The surface covered by this nanobody lay on the enamine deaminase RidA (YjgF/YER057c/UK114 family) from Burkholderiales. It comprised the exposed face of one helix, the loop leading into it, and part of a second helix alongside.

Target sequence: MSSEPQKAAAAPVTHHNPSFLWDMSAGGFAQISVAEPGRLAFLSGQVAGAPNGEHMPPDLTSQAHIVAANLKMALTELGASANDVVMVRLYVVNATTGRFQQALTALRDTFSGGKPSITTIGVQALYTPDYQLEVEMVVRVP

Starting nanobody (VHH) sequence: QVQLQESGGGLVQPGGSLRLSCAASGTIISKKLMGWYRQAPGKERELVASILPLGSTIYAESVEGRFTISRDNVKNTLYLQMNSLKPEDTAMYYCRDLYAKSWGQGTQVTVSS

The predicted pose of the binder on its target:
């Protein structure tokens, strides 16, 4: 009975910044993320909405911290970590480079240790006018 | 009734350290998304650190590596350890549940130039 080498375990999600595309790695993101076969979780966009009528803070940075907390709780629910995040979409109202940077700074720890692919988009409005940002994620469930 | 009392501010030289405290009653801070905000003269209030119910922390880029948010769940008290203080850290500092409607009196931090 010959022993065949066990196929080396592939990382469930791999991240690539090929030299012919803009290198996003300094920002903690990847141009391309490839998920191995498995279950994908699609998160509804996360906003700073208060589930029980609590006051929503009006400013982008406070809302971004709330959204970061929601994303981390969702990862915990899935048994996932930043390395399992495939794609992130960030929507910001009244977008400027500075407002994107403020939002991304608040979200950084959620993706620390991973390099998900990302799209950042300025929008005129979100579902409720007071929302300053919304973030959706695709996560490969380990 | 929720009450938050900030303390520990003062006058400090650049490079110095301070530890701010926020004693809480009428709420359990370990179940809330708690944060420290600051407001310098003529500027908007800004969130500089937060701590999640599960214990993860988030920092503004301007304070990361220098400030540490923490809590003591027995004393129901939130802390901000501020190291390597700079003149631009001069501000009134406030603790708050990020979902709260109102602000306390705050505690003044002044870093001499």
């Amino acid at each position: 009975m010959s022993s065949e080498p066990q196929k080396a375990a592939a990382a469930p999600v791999t991240h690539h910044n090929p030299s012919f595309l803009w290198d996003m790695s300094a920002g903690g993101f990847a141009q391309i993320s490839v998920a191995e076969p498995g279950r994908l979780a699609f998160l509804s966009g996360q906003v700073a909405g208060a589930p029980n009528g609590e006051h929503m803070p009006p400013d982008l940075t406070s809302q971004a911290h709330i959204v970061a907390a929601n994303l981390k709780m969702a990862l915990t629910e899935l048994g996932a970590s930043a390395n399992d995040v495939v794609m992130v979409r960030l929507y910001v109202v009244n977008a400027t480079t500075g407002r994107f940077q403020q939002a991304l700074t608040a979200l950084r720890d959620t993706f620390s240790g991973g390099k998900p692919s990302i799209t950042t988009i300025g929008v005129q409005a979100l579902y409720t006018p007071d929302y300053q940002l919304e973030v959706e994620m695709v996560v490969r469930v380990p | 009734q929720v009450q938050l009392q900030e303390s520990g501010g003062g006058l400090v030289q650049p490079g110095g350290s301070l530890r701010l405290s926020c004693a809480a009653s009428g709420t359990i801070i370990s179940k809330k998304l708690m944060g420290w905000y600051r407001q310098a003269p003529g500027k908007e209030r800004e969130l500089v650190a937060s701590i999640l119910p599960l214990g993860s922390t988030i920092y503004a880029e301007s304070v990361e590596g220098r400030f540490t948010i923490s809590r003591d769940n027995v004393k129901n008290t939130l802390y901000l350890q501020m190291n390597s203080l700079k003149p631009e850290d001069t501000a009134m500092y406030y603790c708050r549940d990020l979902y709260a409607k109102s602000w306390g009196q705050g505690t003044q931090v002044t870093v001499s130039s």

Residue numbers run sequentially along each chain and follow no antibody scheme. All structures and effects on binding described here were predicted by a model, and none was measured at the bench.

In the starting design, binder Leu33, Leu47, Leu52, Ser56, Ile58 and Leu98 lay along the target helix spanning Thr61 to Lys72. Binder Tyr37 and Ser50 made hydrogen bonds to target Ser62 and His65, respectively. On one side, CDR3 residues Tyr99 and Lys101 met the target loop around Glu54 and His55. On the other, binder Glu64 formed a salt bridge with target Arg108, close to the like-charged Asp109. Each candidate was compared with the reference, meaning the best design up to that point.

## Candidate 1: Ile58→Thr

Ile58→Thr, in CDR2, was predicted to impair binding. The isoleucine had rested against target His65 and Ala106, bridging the two helices. With threonine, the model could not place the nanobody reliably. The shorter side chain probably filled that space less well, and Ile58 was retained.

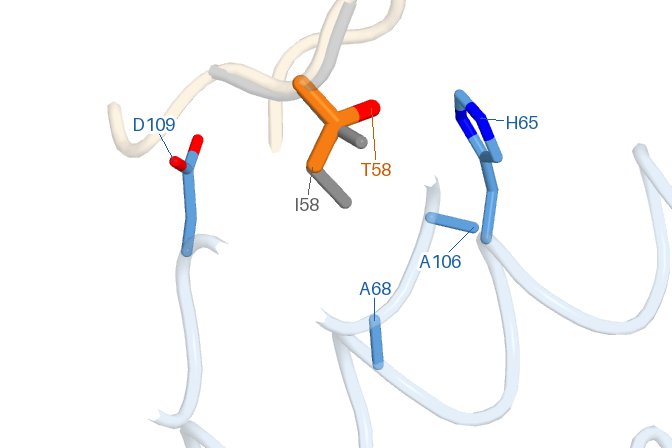
Ile58→Thr laid onto the reference pose, with the old side chain in gray, the new one in orange, and target His65, Ala68, Ala106 and Asp109 in blue. In every panel, a dashed line is a polar contact in that particular model; the description keeps to bonds found in a majority of the models.

## Candidate 2: Ser56→Thr

Predicted affinity was lower with Ser56→Thr in CDR2. The serine had lain against target Lys72, whereas the mutant had no dependable binding geometry. The extra methyl group may have crowded the lysine or disturbed the binder's loop. The starting design remained the reference.

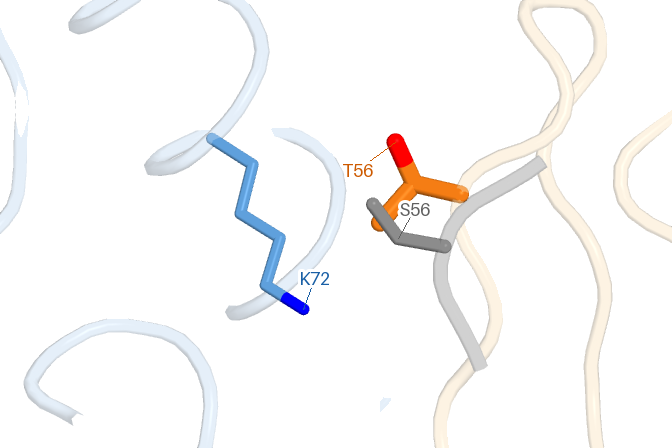
Ser56→Thr beside target Lys72.

## Candidate 3: Pro53→Arg

The CDR2 mutation Pro53→Arg was computed to be favorable. Neither residue made a consistent contact with the target, so the contacts did not explain the gain. Removing proline's backbone constraint might have helped neighboring CDR2 residues settle. This candidate became the reference, and Arg53 was carried forward.

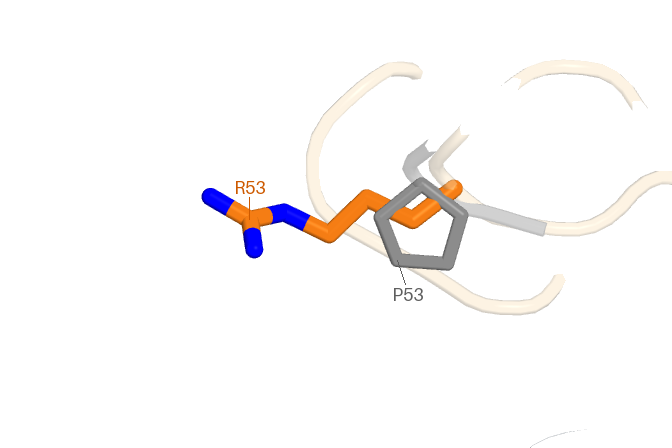
Pro53→Arg, with no target residue near enough to be drawn.

## Candidate 4: Ile58→Gln

With Ile58→Gln, the nanobody was far less likely to bind, by the model. In place of the CDR2 packing against target His65 and Ala106, no trustworthy arrangement emerged. Glutamine has ample length, but its flexible chain and polar tip were presumably a poor substitute for isoleucine's compact, branched shape. The mutation was dropped.

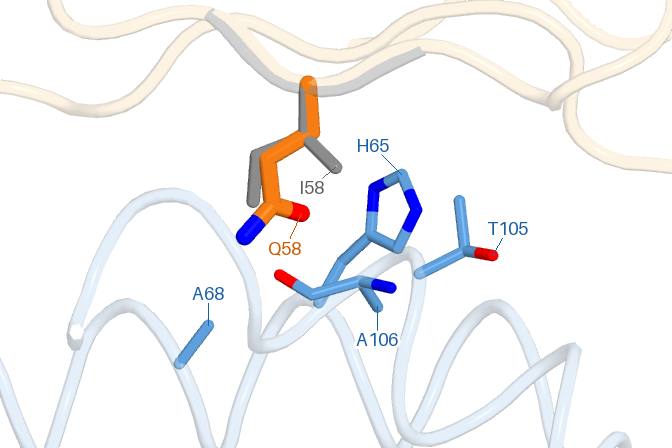
Ile58→Gln laid onto the reference pose, with target His65, Ala68, Thr105 and Ala106.

## Candidate 5: Thr57→Ser

Thr57→Ser, in CDR2, left predicted affinity essentially unchanged. Both residues only grazed target Asp109, suggesting that the threonine's methyl group contributed little to the interface. The reference kept Thr57.

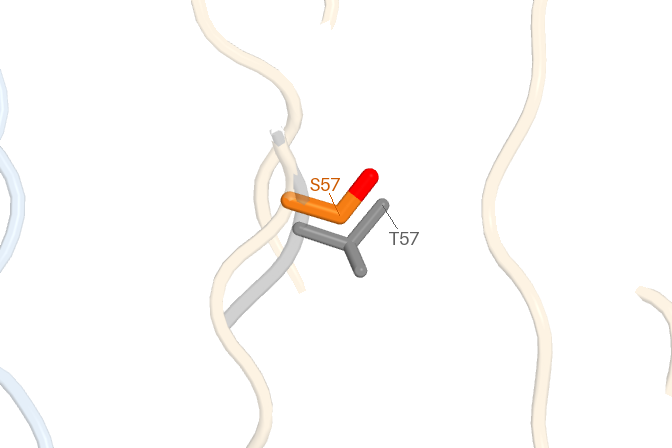
Thr57→Ser, with no target residue within drawing range.

## Candidate 6: Tyr99→Leu

In CDR3, Tyr99→Leu was predicted to impair binding severely. The tyrosine had contacted Ala50 and Glu54 in the target loop as well as Ile66 on the helix. The leucine variant could not be positioned with confidence. A shorter, wholly nonpolar side chain may have been unable to engage the loop's partly polar surface. Tyr99 stayed in the reference.

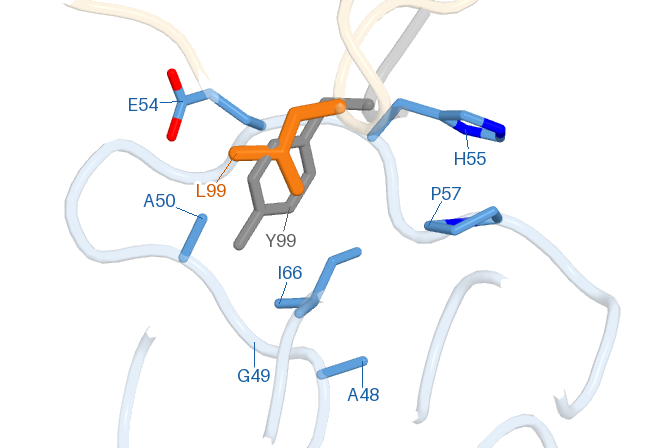
Tyr99→Leu among target residues including Ala50, Glu54, His55 and Ile66.

## Candidate 7: Ser50→Asp

Predicted affinity was much lower after Ser50→Asp in CDR2. The serine had both pressed against target His65 and hydrogen-bonded to it, while aspartate yielded no convincing complex. Although aspartate can pair with histidine, its carboxylate is larger than a hydroxyl and costly to remove from water, which probably counted against it here. The reference was unchanged.

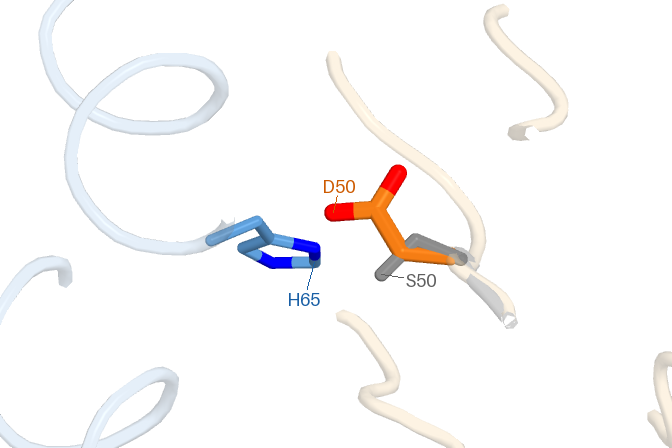
Ser50→Asp laid onto the reference pose, next to target His65.

## Candidate 8: Leu52→Phe

Leu52→Phe, also in CDR2, was computed to be strongly unfavorable. The leucine had sat against target Ala69 and Lys72, and with phenylalanine the nanobody's placement became uncertain. Both side chains are hydrophobic, so the likelier problem was fitting a larger, rigid ring against the helix. Leu52 was kept.

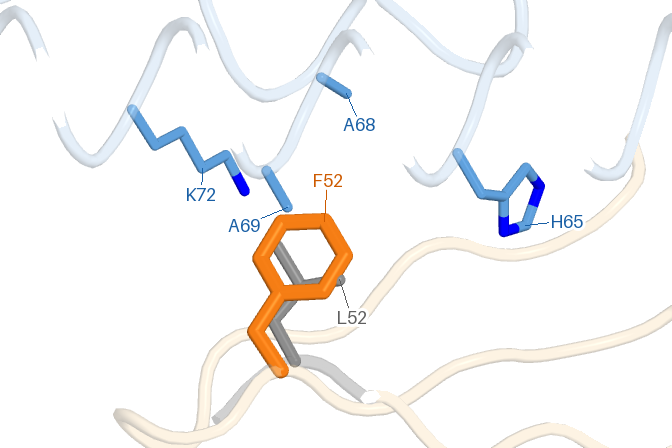
Leu52→Phe facing target His65, Ala68, Ala69 and Lys72.

## Candidate 9: Tyr99→Arg

Tyr99→Arg made the nanobody more likely to bind, by the model. This CDR3 position lost its contact with target Ala50, kept those with Glu54 and Ile66, and gained hydrogen bonds to the backbone of target Ala48 and His55.

Arginine combines a long stem that can pack with a tip that donates hydrogen bonds, a good match for exposed carbonyls in a loop. Taken with the leucine result, this suggested that the site rewarded reach and a polar end. The new reference carried Arg53 and Arg99.

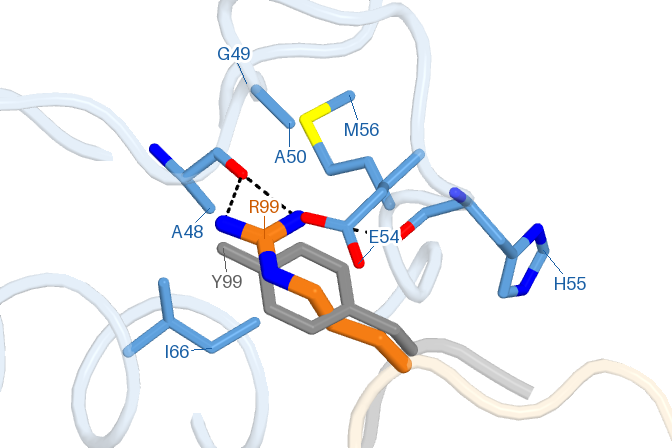
Tyr99→Arg with target residues including Ala48, Ala50, Glu54, His55 and Ile66.

## Candidate 10: Lys101→Pro

The CDR3 mutation Lys101→Pro was computed to be roughly neutral. Proline leaned on target His65's neighboring loop at His55, as lysine had, and binder Arg99 gained a backbone-to-backbone hydrogen bond with that same His55. The added bond brought no clear net benefit, and the lysine's charge appeared dispensable. Lys101 remained in the reference.

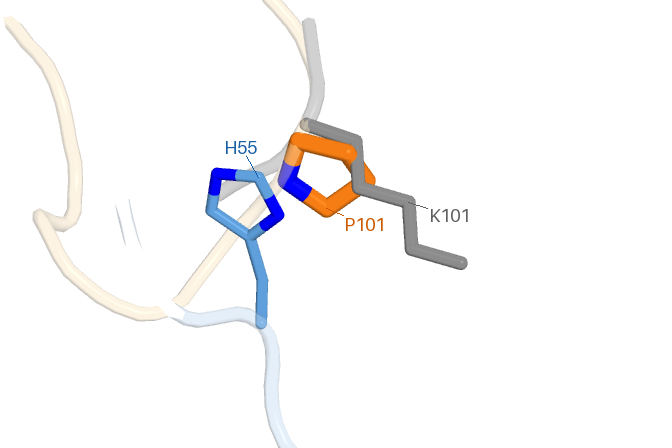
Lys101→Pro beside target His55.

## Candidate 11: Ile58→Val

Ile58→Val gave much lower predicted affinity. Valine still touched target His65 and Ala106, so the contact partners alone did not account for the size of the loss. Being one carbon smaller, it may have packed more loosely between the helices. Since threonine and glutamine had also been unfavorable, this position seemed to depend on isoleucine's particular size and shape. Ile58 was again retained.

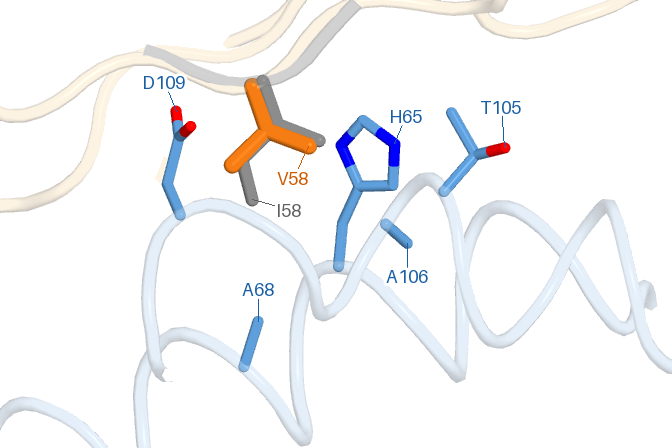
Ile58→Val with target His65, Ala68, Thr105, Ala106 and Asp109.

## Candidate 12: Ser50→Asp

Ser50→Asp, now made in the reference containing Arg99, was again predicted to impair binding greatly. The serine's hydrogen bond and packing with target His65 gave way to a complex the model could not define. The added CDR3 hydrogen bonds apparently could not compensate, and the mutation was discarded.

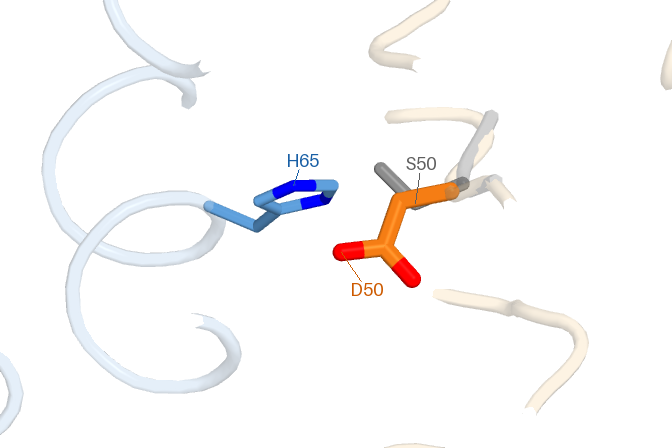
Ser50→Asp overlaid on the pose of its reference, with target His65.

## Candidate 13: Leu33→Ile

Predicted affinity was higher with Leu33→Ile in CDR1. In the reference, the leucine contacted only target Ile66, although it had also reached Ala69 in the starting design. Isoleucine engaged both. Moving the branch point closer to the backbone probably gave a closer fit to this hydrophobic patch without adding bulk. Ile33 joined Arg53 and Arg99 in the reference.

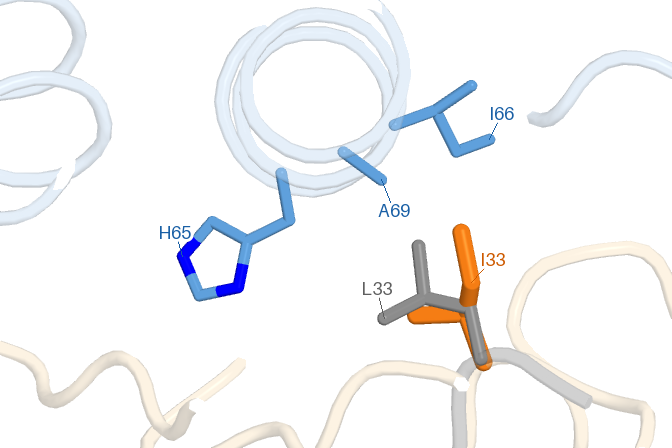
Leu33→Ile facing target His65, Ile66 and Ala69.

## Candidate 14: Arg99→Ser

Arg99→Ser was computed to be highly unfavorable. Arginine had hydrogen-bonded to the backbone of target Ala48 and His55 while lying against Glu54, His55 and Ile66. Serine merely brushed the last two. New contacts appeared elsewhere, between binder Leu54 and target Met73 and between binder Glu61 and target Thr105, but did not offset the loss. A polar group without sufficient reach seemed of little use here, and Arg99 was kept.

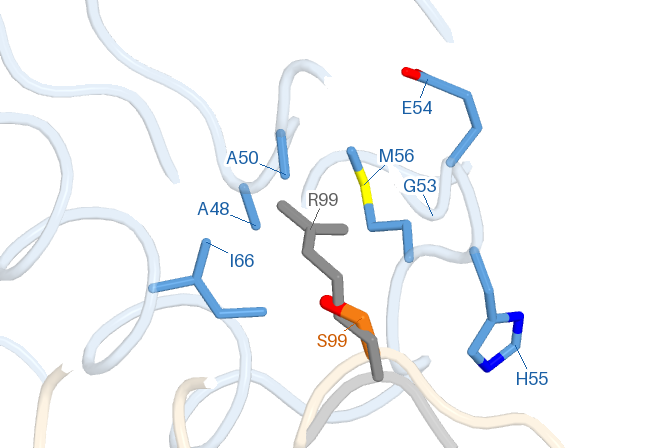
Arg99→Ser with target residues including Ala48, Glu54, His55 and Ile66.

## Candidate 15: Ala100→Gly

With Ala100→Gly in CDR3, the nanobody was about as likely to bind as before, by the model. Either residue made only glancing contact with target His55, so the methyl group probably mattered little. The reference kept Ala100.

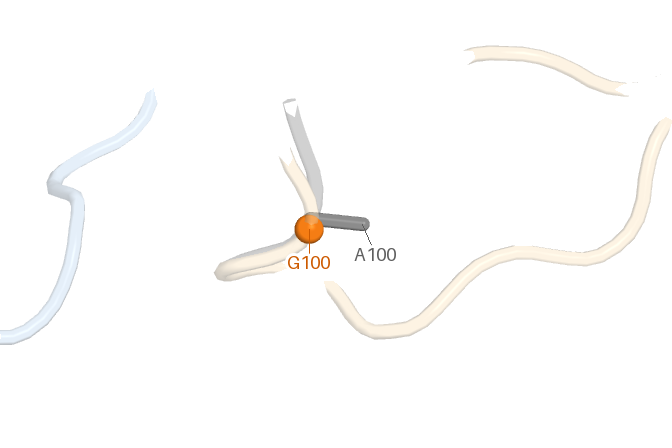
Ala100→Gly, with no target residue close enough to appear.

## The final design

The best design overall was candidate 13, which carried Leu33→Ile, Pro53→Arg and Tyr99→Arg. Its predicted affinity was much higher than that of the starting nanobody, and its interface was modelled with moderate confidence.

Final sequence: QVQLQESGGGLVQPGGSLRLSCAASGTIISKKIMGWYRQAPGKERELVASILRLGSTIYAESVEGRFTISRDNVKNTLYLQMNSLKPEDTAMYYCRDLRAKSWGQGTQVTVSS

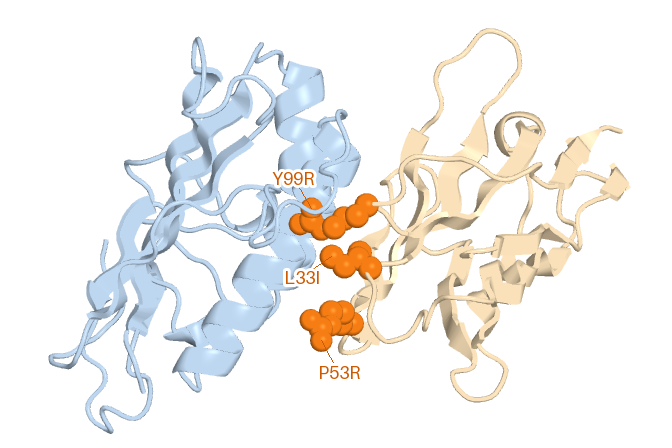
The whole final complex, with the target in pale blue, the binder in pale orange, and the side chains that differ from the start as orange spheres.

## What this target wants from a binder

Along the target helices, the predictions favored closely fitted aliphatic side chains: binder Ile33 against target Ile66 and Ala69, Leu52 against Ala69 and Lys72, and Ile58 between His65 and Ala106. Small serines were preferred at binder positions 50 and 56, facing target His65 and Lys72. At the target loop, the model favored a long hydrogen-bond donor at binder position 99, with arginine the best of those tried. It also preferred arginine to proline at position 53, for no reason evident in the contacts. Binder Tyr37, Leu47, Glu64 and Leu98 contributed contacts but were never varied.

The predictions argued against replacing binder Ile58 with a smaller or polar residue, and against aspartate at 50, phenylalanine at 52, threonine at 56, or a short side chain at 99. The mutations tried at binder positions 57, 100 and 101 made little computed difference, whereas at the closely packed positions even one carbon more or less could lower predicted affinity.